# Side-chain swaps in a nanobody against the ribonuclease P protein component

The target was the ribonuclease P protein component from a Flavobacteriales bacterium.

Target sequence: MFSFHKQERLNNKKRINKLFRSGKFFSQEPFQIYWLETKQEKNIIELLVSVPKKNIKFAVNRNIIKRMVKEAYRLNKKALQEQVNREKKSFSVAIIYMNNKIPSYLYVEKKIKLILERFTTII

Starting nanobody, numbered sequentially along the chain: QVQLVETGGGLVQTGGSLRLSCKASGRNFIVIFMGWFRQAPGKERDFVAKIIEILDLTTYADSVKGRFTISRDNASNMVYLLMNNLKPEDTAVYYCAARVVRPIKGGEDVAEPYWGQGTQVTVSS

Modelled complex:
């Protein structure tokens, strides 16, 4: 089942602040990934997708990129979510788009797959 | 190495204003956040305000909310703290702090906080 529920969205200000204060980092061009193991009752990954204004000036274009990233995540998260469930862990994750051009969906999905594979090996 | 340099401290009367500035300098780093902490004599270093640069997200200590404003210059590595309606209890050494990531090949991580030398703010009655 390919869903992306409200509970999977990282929007809690305290958890966002802790993620950037204490979280770990890796990069997979054109993305930067910040992540932190959290303590929550559910075994869940909370995801924040950010496309900074300084990189993509117009909001319509930022929203297009955010939707591409969220869709790629939704379609490819199954193995990661199953691992998180088995290991009874929770995470805050931020994926930040760092390029100044609008990418194709195929390019985004390719990179998101690599990010998720790498994440499964480091957690 | 990243260096942080604070300016703008000084002596001011109760009710007055000051604007602190901090410049982060160095090569090959990405700023995660920049912020301000303060230490009054005989006390621990307390959080004042910070900005998570890539999100433009600001956070303030309750004691300064509504009086202090943190901002940044989009074109530079500068962060500012505008302090209005200053009170004697705001007297402290103010430190700029930054958490950075240095991207290297295959490299991540360990963004340790960097600290400036501090700038004295004294609020007189």
């Amino acid at each position: 089942m390919f869903s992306f529920h409200k509970q999977e969205r990282l929007n809690n200000k305290k958890r966002i602040n802790k993620l950037f204060r204490s979280g770990k980092f890796f990069s997979q061009e054109p993305f930067q990934i910040y992540w932190l193991e959290t303590k929550q009752e559910k075994n869940i990954i909370e995801l924040l997708v950010s496309v900074p204004k300084k990189n993509i000036k117009f909001a319509v274009n930022r929203n297009i990129i955010k939707r591409m990233v969220k869709e790629a995540y939704r379609l490819n998260k199954k193995a990661l979510q199953e691992q998180v469930n088995r290991e009874k862990k929770s995470f805050s994750v931020a994926i930040i788009y760092m390029n100044n051009k609008i990418p194709s969906y195929l390019y985004v999905e390719k990179k998101i797959k690599l990010i998720l594979e790498r994440f499964t090996t480091i957690i | 190495q990243v260096q942080l340099v604070e300016t703008g401290g000084g002596l001011v009367q109760t009710g007055g204003s000051l604007r602190l500035s901090c410049k982060a300098s160095g090569r090959n780093f990405i700023v995660i956040f920049m912020g301000w902490f303060r230490q009054a004599p005989g006390k621990e270093r307390d959080f004042v305000a910070k900005i998570i640069e890539i999100l433009d997200l600001t956070t303030y200590a309750d004691s300064v909310k509504g009086r202090f404003t943190i901002s940044r210059d989009n074109a530079s590595n500068m962060v500012y703290l505008l302090m209005n309606n200053l009170k004697p209890e705001d007297t402290a050494v103010y430190y700029c702090a930054a958490r950075v990531v240095r991207p290297i090949k295959g490299g991540e991580d360990v963004a340790e906080p960097y600290w400036g030398q501090g700038t004295q703010v004294t609020v007189s009655s």

All structures and binding effects here were model predictions, and experiments might show something different.

Round 1. Applying F33W+A111D to the starting binder lowered predicted binding. Binder Phe33, in CDR1, had only grazed target Phe20 and Arg21, and binder Ala111, in CDR3, had made no steady contact. With a larger ring at one site and a negative charge at the other, the variant could not be placed reliably on the target. The loss could not be assigned to either swap, and neither was kept.

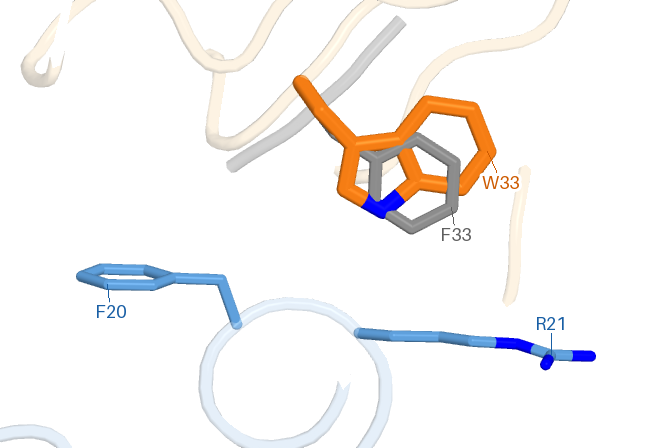
The F33W swap near target Phe20 and Arg21, with the old side chain in gray, the new one in orange and target residues in blue. The close-ups each come from a single predicted structure, whose polar contacts are dashed; some don't hold up in repeat predictions, and the text doesn't count them.

Round 2. The T59H+V101Y form was predicted to perform worse than the starting design. In the binder, Thr59 of CDR2 had hydrogen-bonded to target Asn17, while Val101 of CDR3 had rested against target Phe25. Both swaps replaced a compact, branched side chain with a ring, which may have crowded these sites. The variant had no dependable modelled pose in which to check this, and it was discarded.

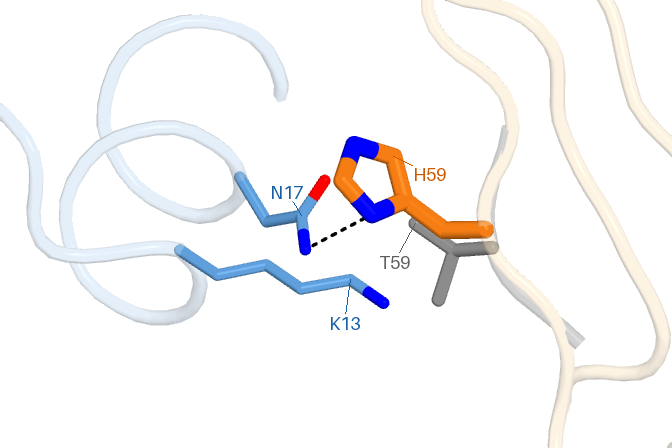
The T59H swap with target Lys13 and Asn17.

Round 3. Against the starting design, T59H+V101M likely lost on computed binding. Flexible methionine now replaced the binder valine beside target Phe25, but the placement of the nanobody was again uncertain. Binder His59 was common to rounds 2 and 3 and was therefore a plausible cause, although both replacements for Val101 could also have been harmful. The starting design was retained.

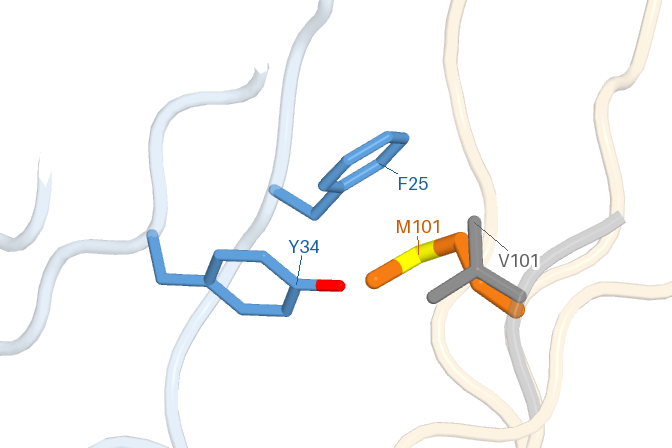
The V101M swap with target Phe25 and Tyr34.

Round 4. A111D, placed alone in the starting design, shifted predicted binding unfavorably and was rejected. Binder Ala111 had no steady partner on the target and the variant gave no trustworthy pose, so contacts did not explain the result. One possibility was that a carboxylate, which is costly to shield from water, disturbed CDR3 or its approach to the target. This swap was enough to cause a loss, leaving the role of F33W in round 1 open.

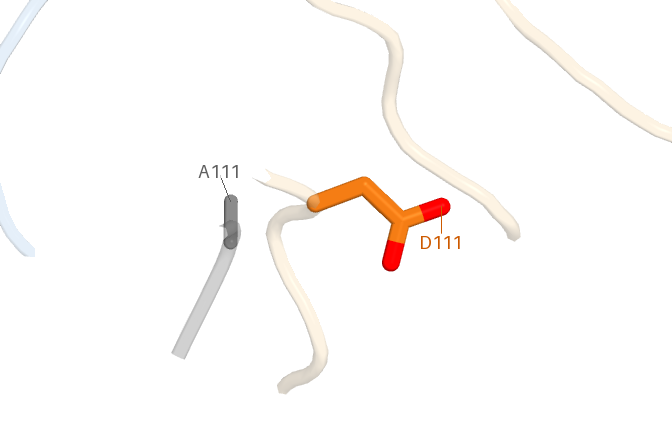
The A111D swap, with no target residue near enough to be drawn.

Round 5. L55I probably improved binding, according to the model. In CDR2, binder Leu55 had lain against target Phe20 and Leu48; isoleucine kept both contacts and also reached target Ser50. Nearby, binder Ile54 gained a backbone hydrogen bond to that serine, and binder Glu53 settled against target Lys54. Around target Asn17, binder Lys50 exchanged packing for a hydrogen bond, while binder Ile52 lost its contact and Thr59 its hydrogen bond. Branching closer to the backbone may have seated the loop better on this largely hydrophobic surface. The variant became the best design so far.

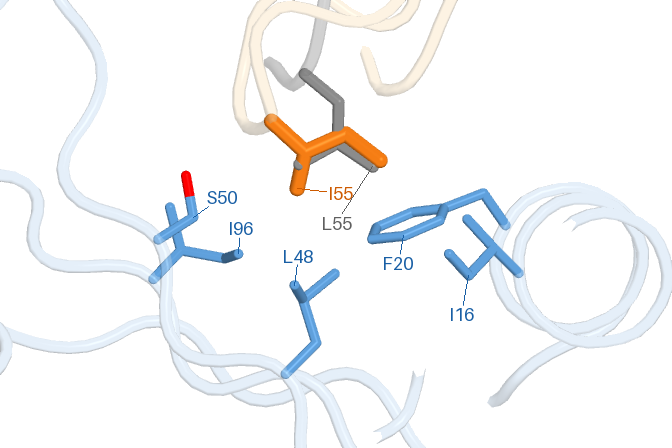
The L55I swap with target Ile16, Phe20, Leu48, Ser50 and Ile96.

Round 6. The F33W+V110D variant, built from the best design so far, was predicted to be the weaker binder. Binder Trp33 lay against target Phe20, which phenylalanine had only brushed. In CDR3, however, binder Val110 had packed against target Lys24, and aspartate hardly reached it, forming no salt bridge despite the opposite charge. Lost nonpolar contact with the lysine's carbon chain may have outweighed any gain from the larger ring. The pair was dropped.

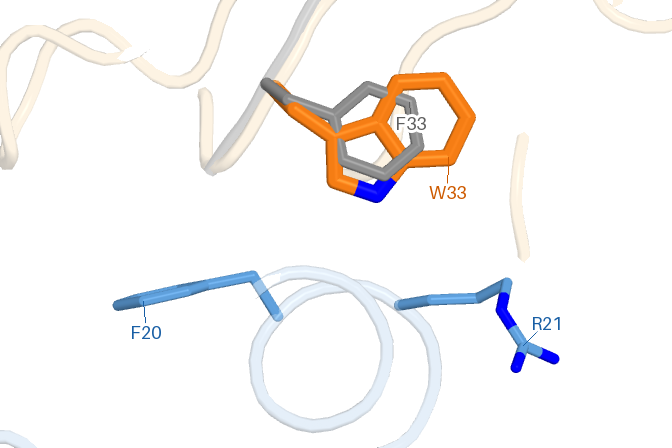
The F33W swap with target Phe20 and Arg21.

Round 7. When R99M+E108S was applied, predicted binding fell sharply. Binder Arg99, in CDR3, had hydrogen-bonded to the backbone of target Phe20, Arg21 and Gly23 at the end of a helix, and had packed against target Arg21 and Ser22. Binder Glu108 had lain against target Lys24 and Trp35. A methionine side chain cannot donate those hydrogen bonds, and serine has less reach than glutamate, so either swap could have contributed. No reliable pose emerged, and both were rejected.

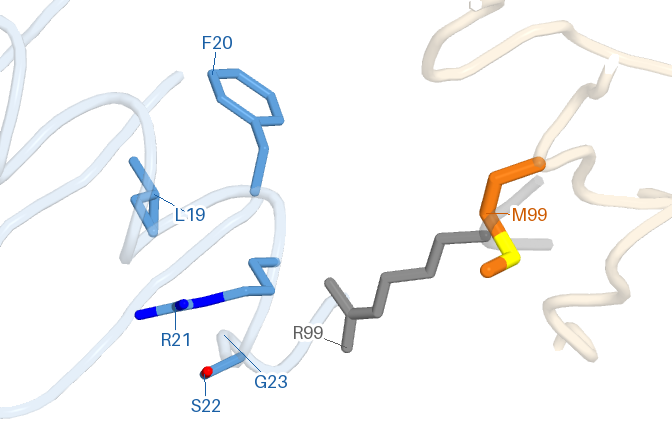
The R99M swap with target Leu19, Phe20, Arg21, Ser22 and Gly23.

Round 8. The E108W form performed far worse in the predictions than the best design so far. It replaced the binder's flexible acidic side chain beside target Lys24 and Trp35 with a bulky neutral ring, and the complex could no longer be modelled with confidence. Together with round 7, this suggested that the length or charge of glutamate suited a site next to a lysine. Binder Glu108 was retained.

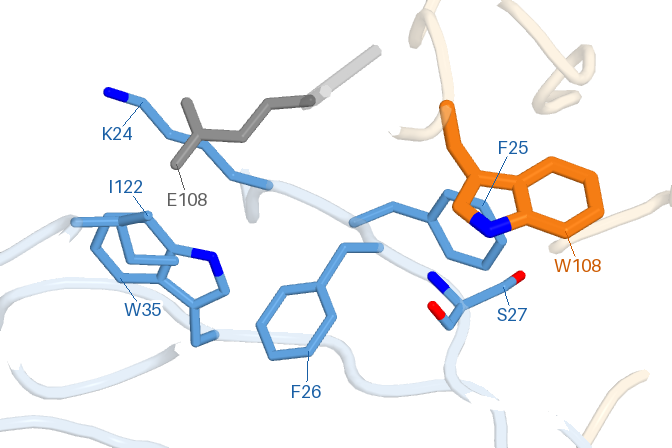
The E108W variant laid onto the earlier design's pose, with target residues including Lys24, Phe25 and Trp35.

Round 9. I32V+I54L likely won on predicted binding against the best design so far. In CDR1, the smaller binder Val32 preserved isoleucine's contacts with target Phe20 and Tyr34. In CDR2, binder Leu54 kept the packing against target Tyr34 and Ile96 and the backbone hydrogen bond to Ser50, but traded target Phe20 for Met98. Both sites stayed aliphatic, so a better match of shape seemed the likeliest explanation. Neither swap was tested alone, and both were carried forward.

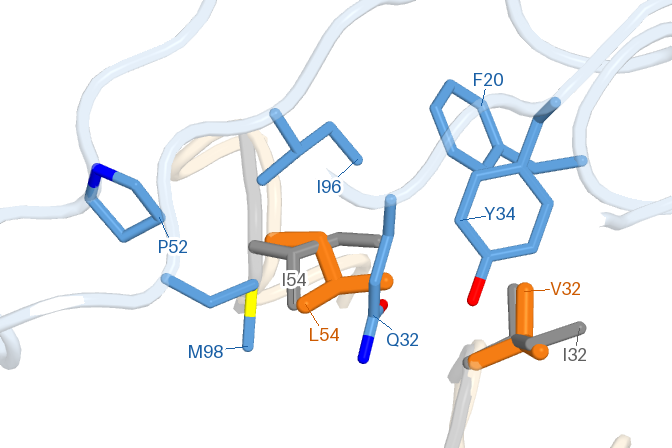
The I54L and I32V swaps with target residues including Phe20, Tyr34, Ile96 and Met98.

Round 10. Introduced into the best design so far, R99W moved computed binding in an unfavorable direction. Binder Trp99 only skimmed target Arg21, losing arginine's packing and its hydrogen bonds to the backbone of target Phe20, Arg21 and Gly23. A new hydrogen bond between the backbones of binder Asp109 and target Phe25 did not compensate. As round 7 had suggested, the helix end appeared to favor a long, positively charged side chain able to reach several carbonyl oxygens. Arginine stayed.

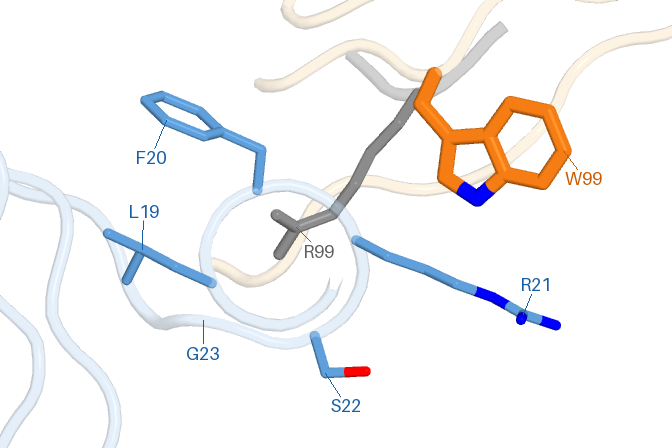
The R99W swap with the target stretch from Leu19 to Gly23.

Round 11. I30L probably made little difference to modelled binding. Binder Ile30, in CDR1, had rested on target Phe25 and Gln32, whereas leucine made only glancing contact with target Gln32 and Tyr34. The looser packing carried no evident cost, which suggested that this position contributed little or accepted either isomer. The swap was not adopted.

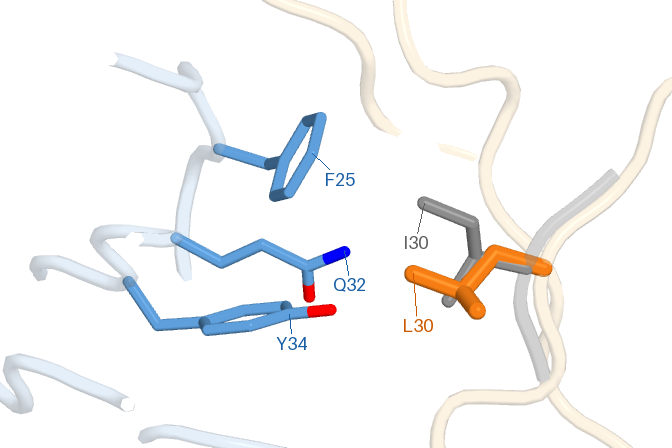
The I30L swap with target Phe25, Gln32 and Tyr34.

Round 12. Built from the best design so far, the F33W+D109L variant was the stronger predicted binder. Binder Phe33 had by then packed against target Phe20 and Arg21; tryptophan kept the Phe20 contact and hydrogen-bonded to its backbone, which a phenylalanine ring cannot do. In CDR3, binder Leu109 lay against target Phe25, which aspartate had scarcely touched, and binder Ala111 joined it there. Elsewhere, binder Val32 left target Phe20, and hydrogen bonds were lost from binder Lys50 to target Asn17 and from binder Asp56 to the backbone of target Lys53. The new hydrogen bond and the nonpolar cover on target Phe25 plausibly outweighed these losses, although the share of each swap was unresolved. Both were carried forward.

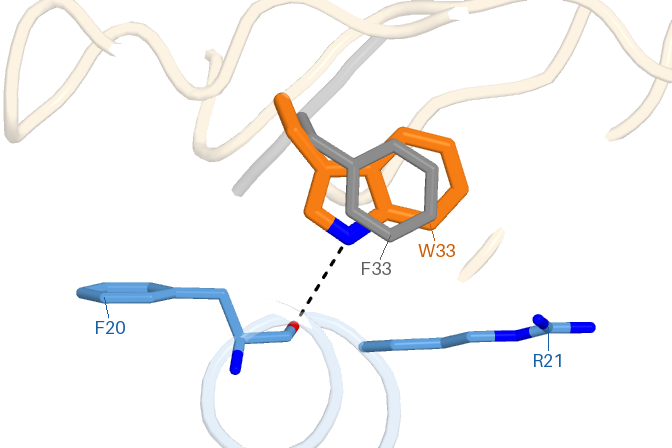
The F33W swap beside target Phe20 and Arg21.

Round 13. With V100A+K105P applied, predicted binding stayed about level. Neither of these binder CDR3 positions touched the target steadily before or after the swaps, which may explain why a smaller side chain and a rigid proline were tolerated. Binder Leu57 gained a contact with target Ile16, without evident net benefit. The best design so far was left unchanged.

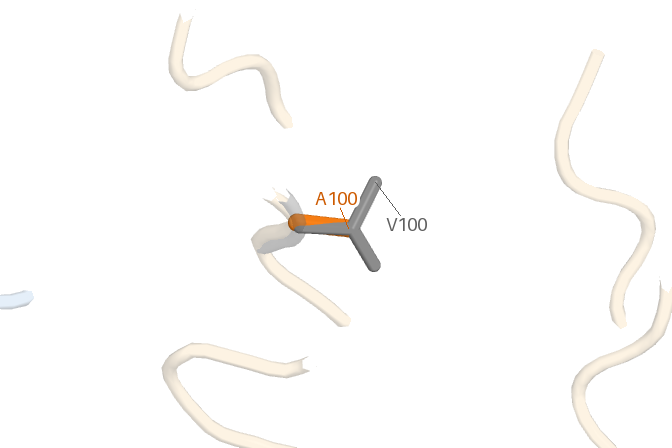
The V100A swap, with no target residue close enough to be shown.

Round 14. The R102P+A111D form was computed to bind less well than the best design so far. In CDR3, binder Arg102 had made no steady contact, and proline only brushed target Phe25 and Gln32. Binder Asp111 lost alanine's packing against target Phe25. Binder Trp33 also lost its hydrogen bond to target Phe20, although binder Val32 and Leu54 regained contact with that residue and binder Asp56 again bonded to the backbone of target Lys53. Round 4 pointed to the aspartate, but an effect of proline on the loop could not be excluded. Neither swap was kept.

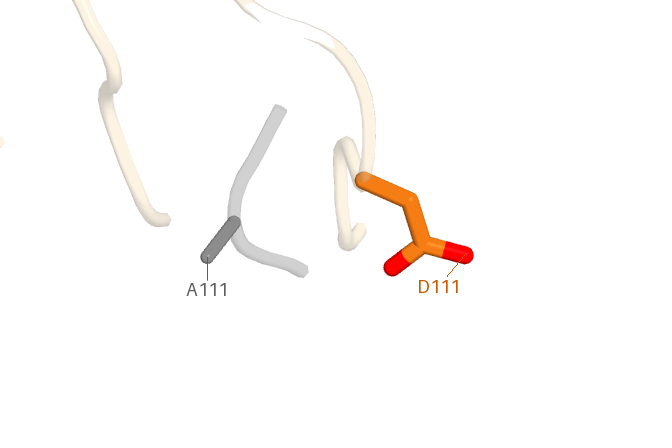
The A111D swap, with the old binder laid onto the new pose and no target residue near enough to be drawn.

Round 15. A111D+P113E likely lost to the best design so far on predicted binding. Binder Asp111 remained against target Phe25, and binder Glu113, in CDR3, formed a salt bridge with target Arg21 where proline had made no steady contact. Binder Val32, Trp33 and Arg99 also gained packing against target Phe20, Arg21 and Tyr34, respectively. These added contacts did not account for the loss. A carboxylate held against an aromatic ring, or a loop freed from proline's constraint, may have cost more than they returned. The pair was rejected.

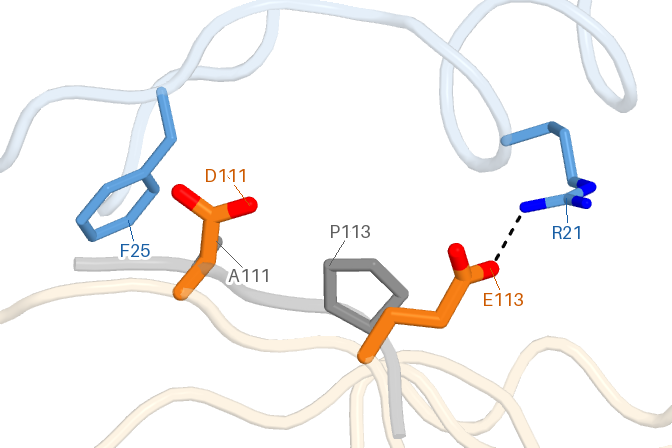
The A111D and P113E swaps with target Arg21 and Phe25.

The best design overall came from round 12 and carried I32V+F33W+I54L+L55I+D109L. It was predicted to bind far better than the starting nanobody, and its interface was modelled with confidence.

Final sequence: QVQLVETGGGLVQTGGSLRLSCKASGRNFIVVWMGWFRQAPGKERDFVAKIIELIDLTTYADSVKGRFTISRDNASNMVYLLMNNLKPEDTAVYYCAARVVRPIKGGELVAEPYWGQGTQVTVSS

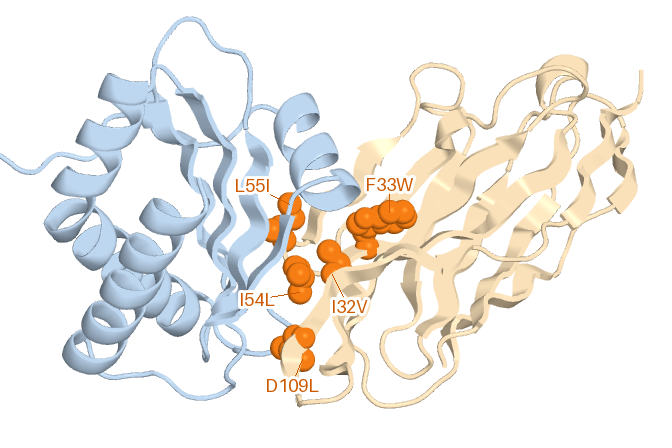
The whole final complex, with the target in pale blue, the binder in pale orange and side chains that differ from the start as orange spheres.

Overall, the predictions favored closely fitted aliphatic side chains on the target surface formed by Phe20, Tyr34, Leu48, Ile96 and Met98. Binder Val32, Ile52, Leu54 and Ile55 supplied these, with Leu54 also making a backbone hydrogen bond to target Ser50. A second nonpolar group, binder Val101, Leu109 and Ala111, covered target Phe25. At the target's helix end, the favored design used hydrogen-bond donors: binder Arg99 for the backbone of target Phe20 and Gly23, and binder Trp33, which was part of a gain only alongside Leu109, for that of target Phe20.

The predictions disfavored replacing binder Arg99 or Glu108, and every variant with aspartate at binder position 110 or 111 fared worse, as did those pairing His59 with a larger residue at 101. Predicted gains came mainly from modest changes in hydrophobic shape and coverage, whereas extra contacts, even a salt bridge, did not guarantee improvement.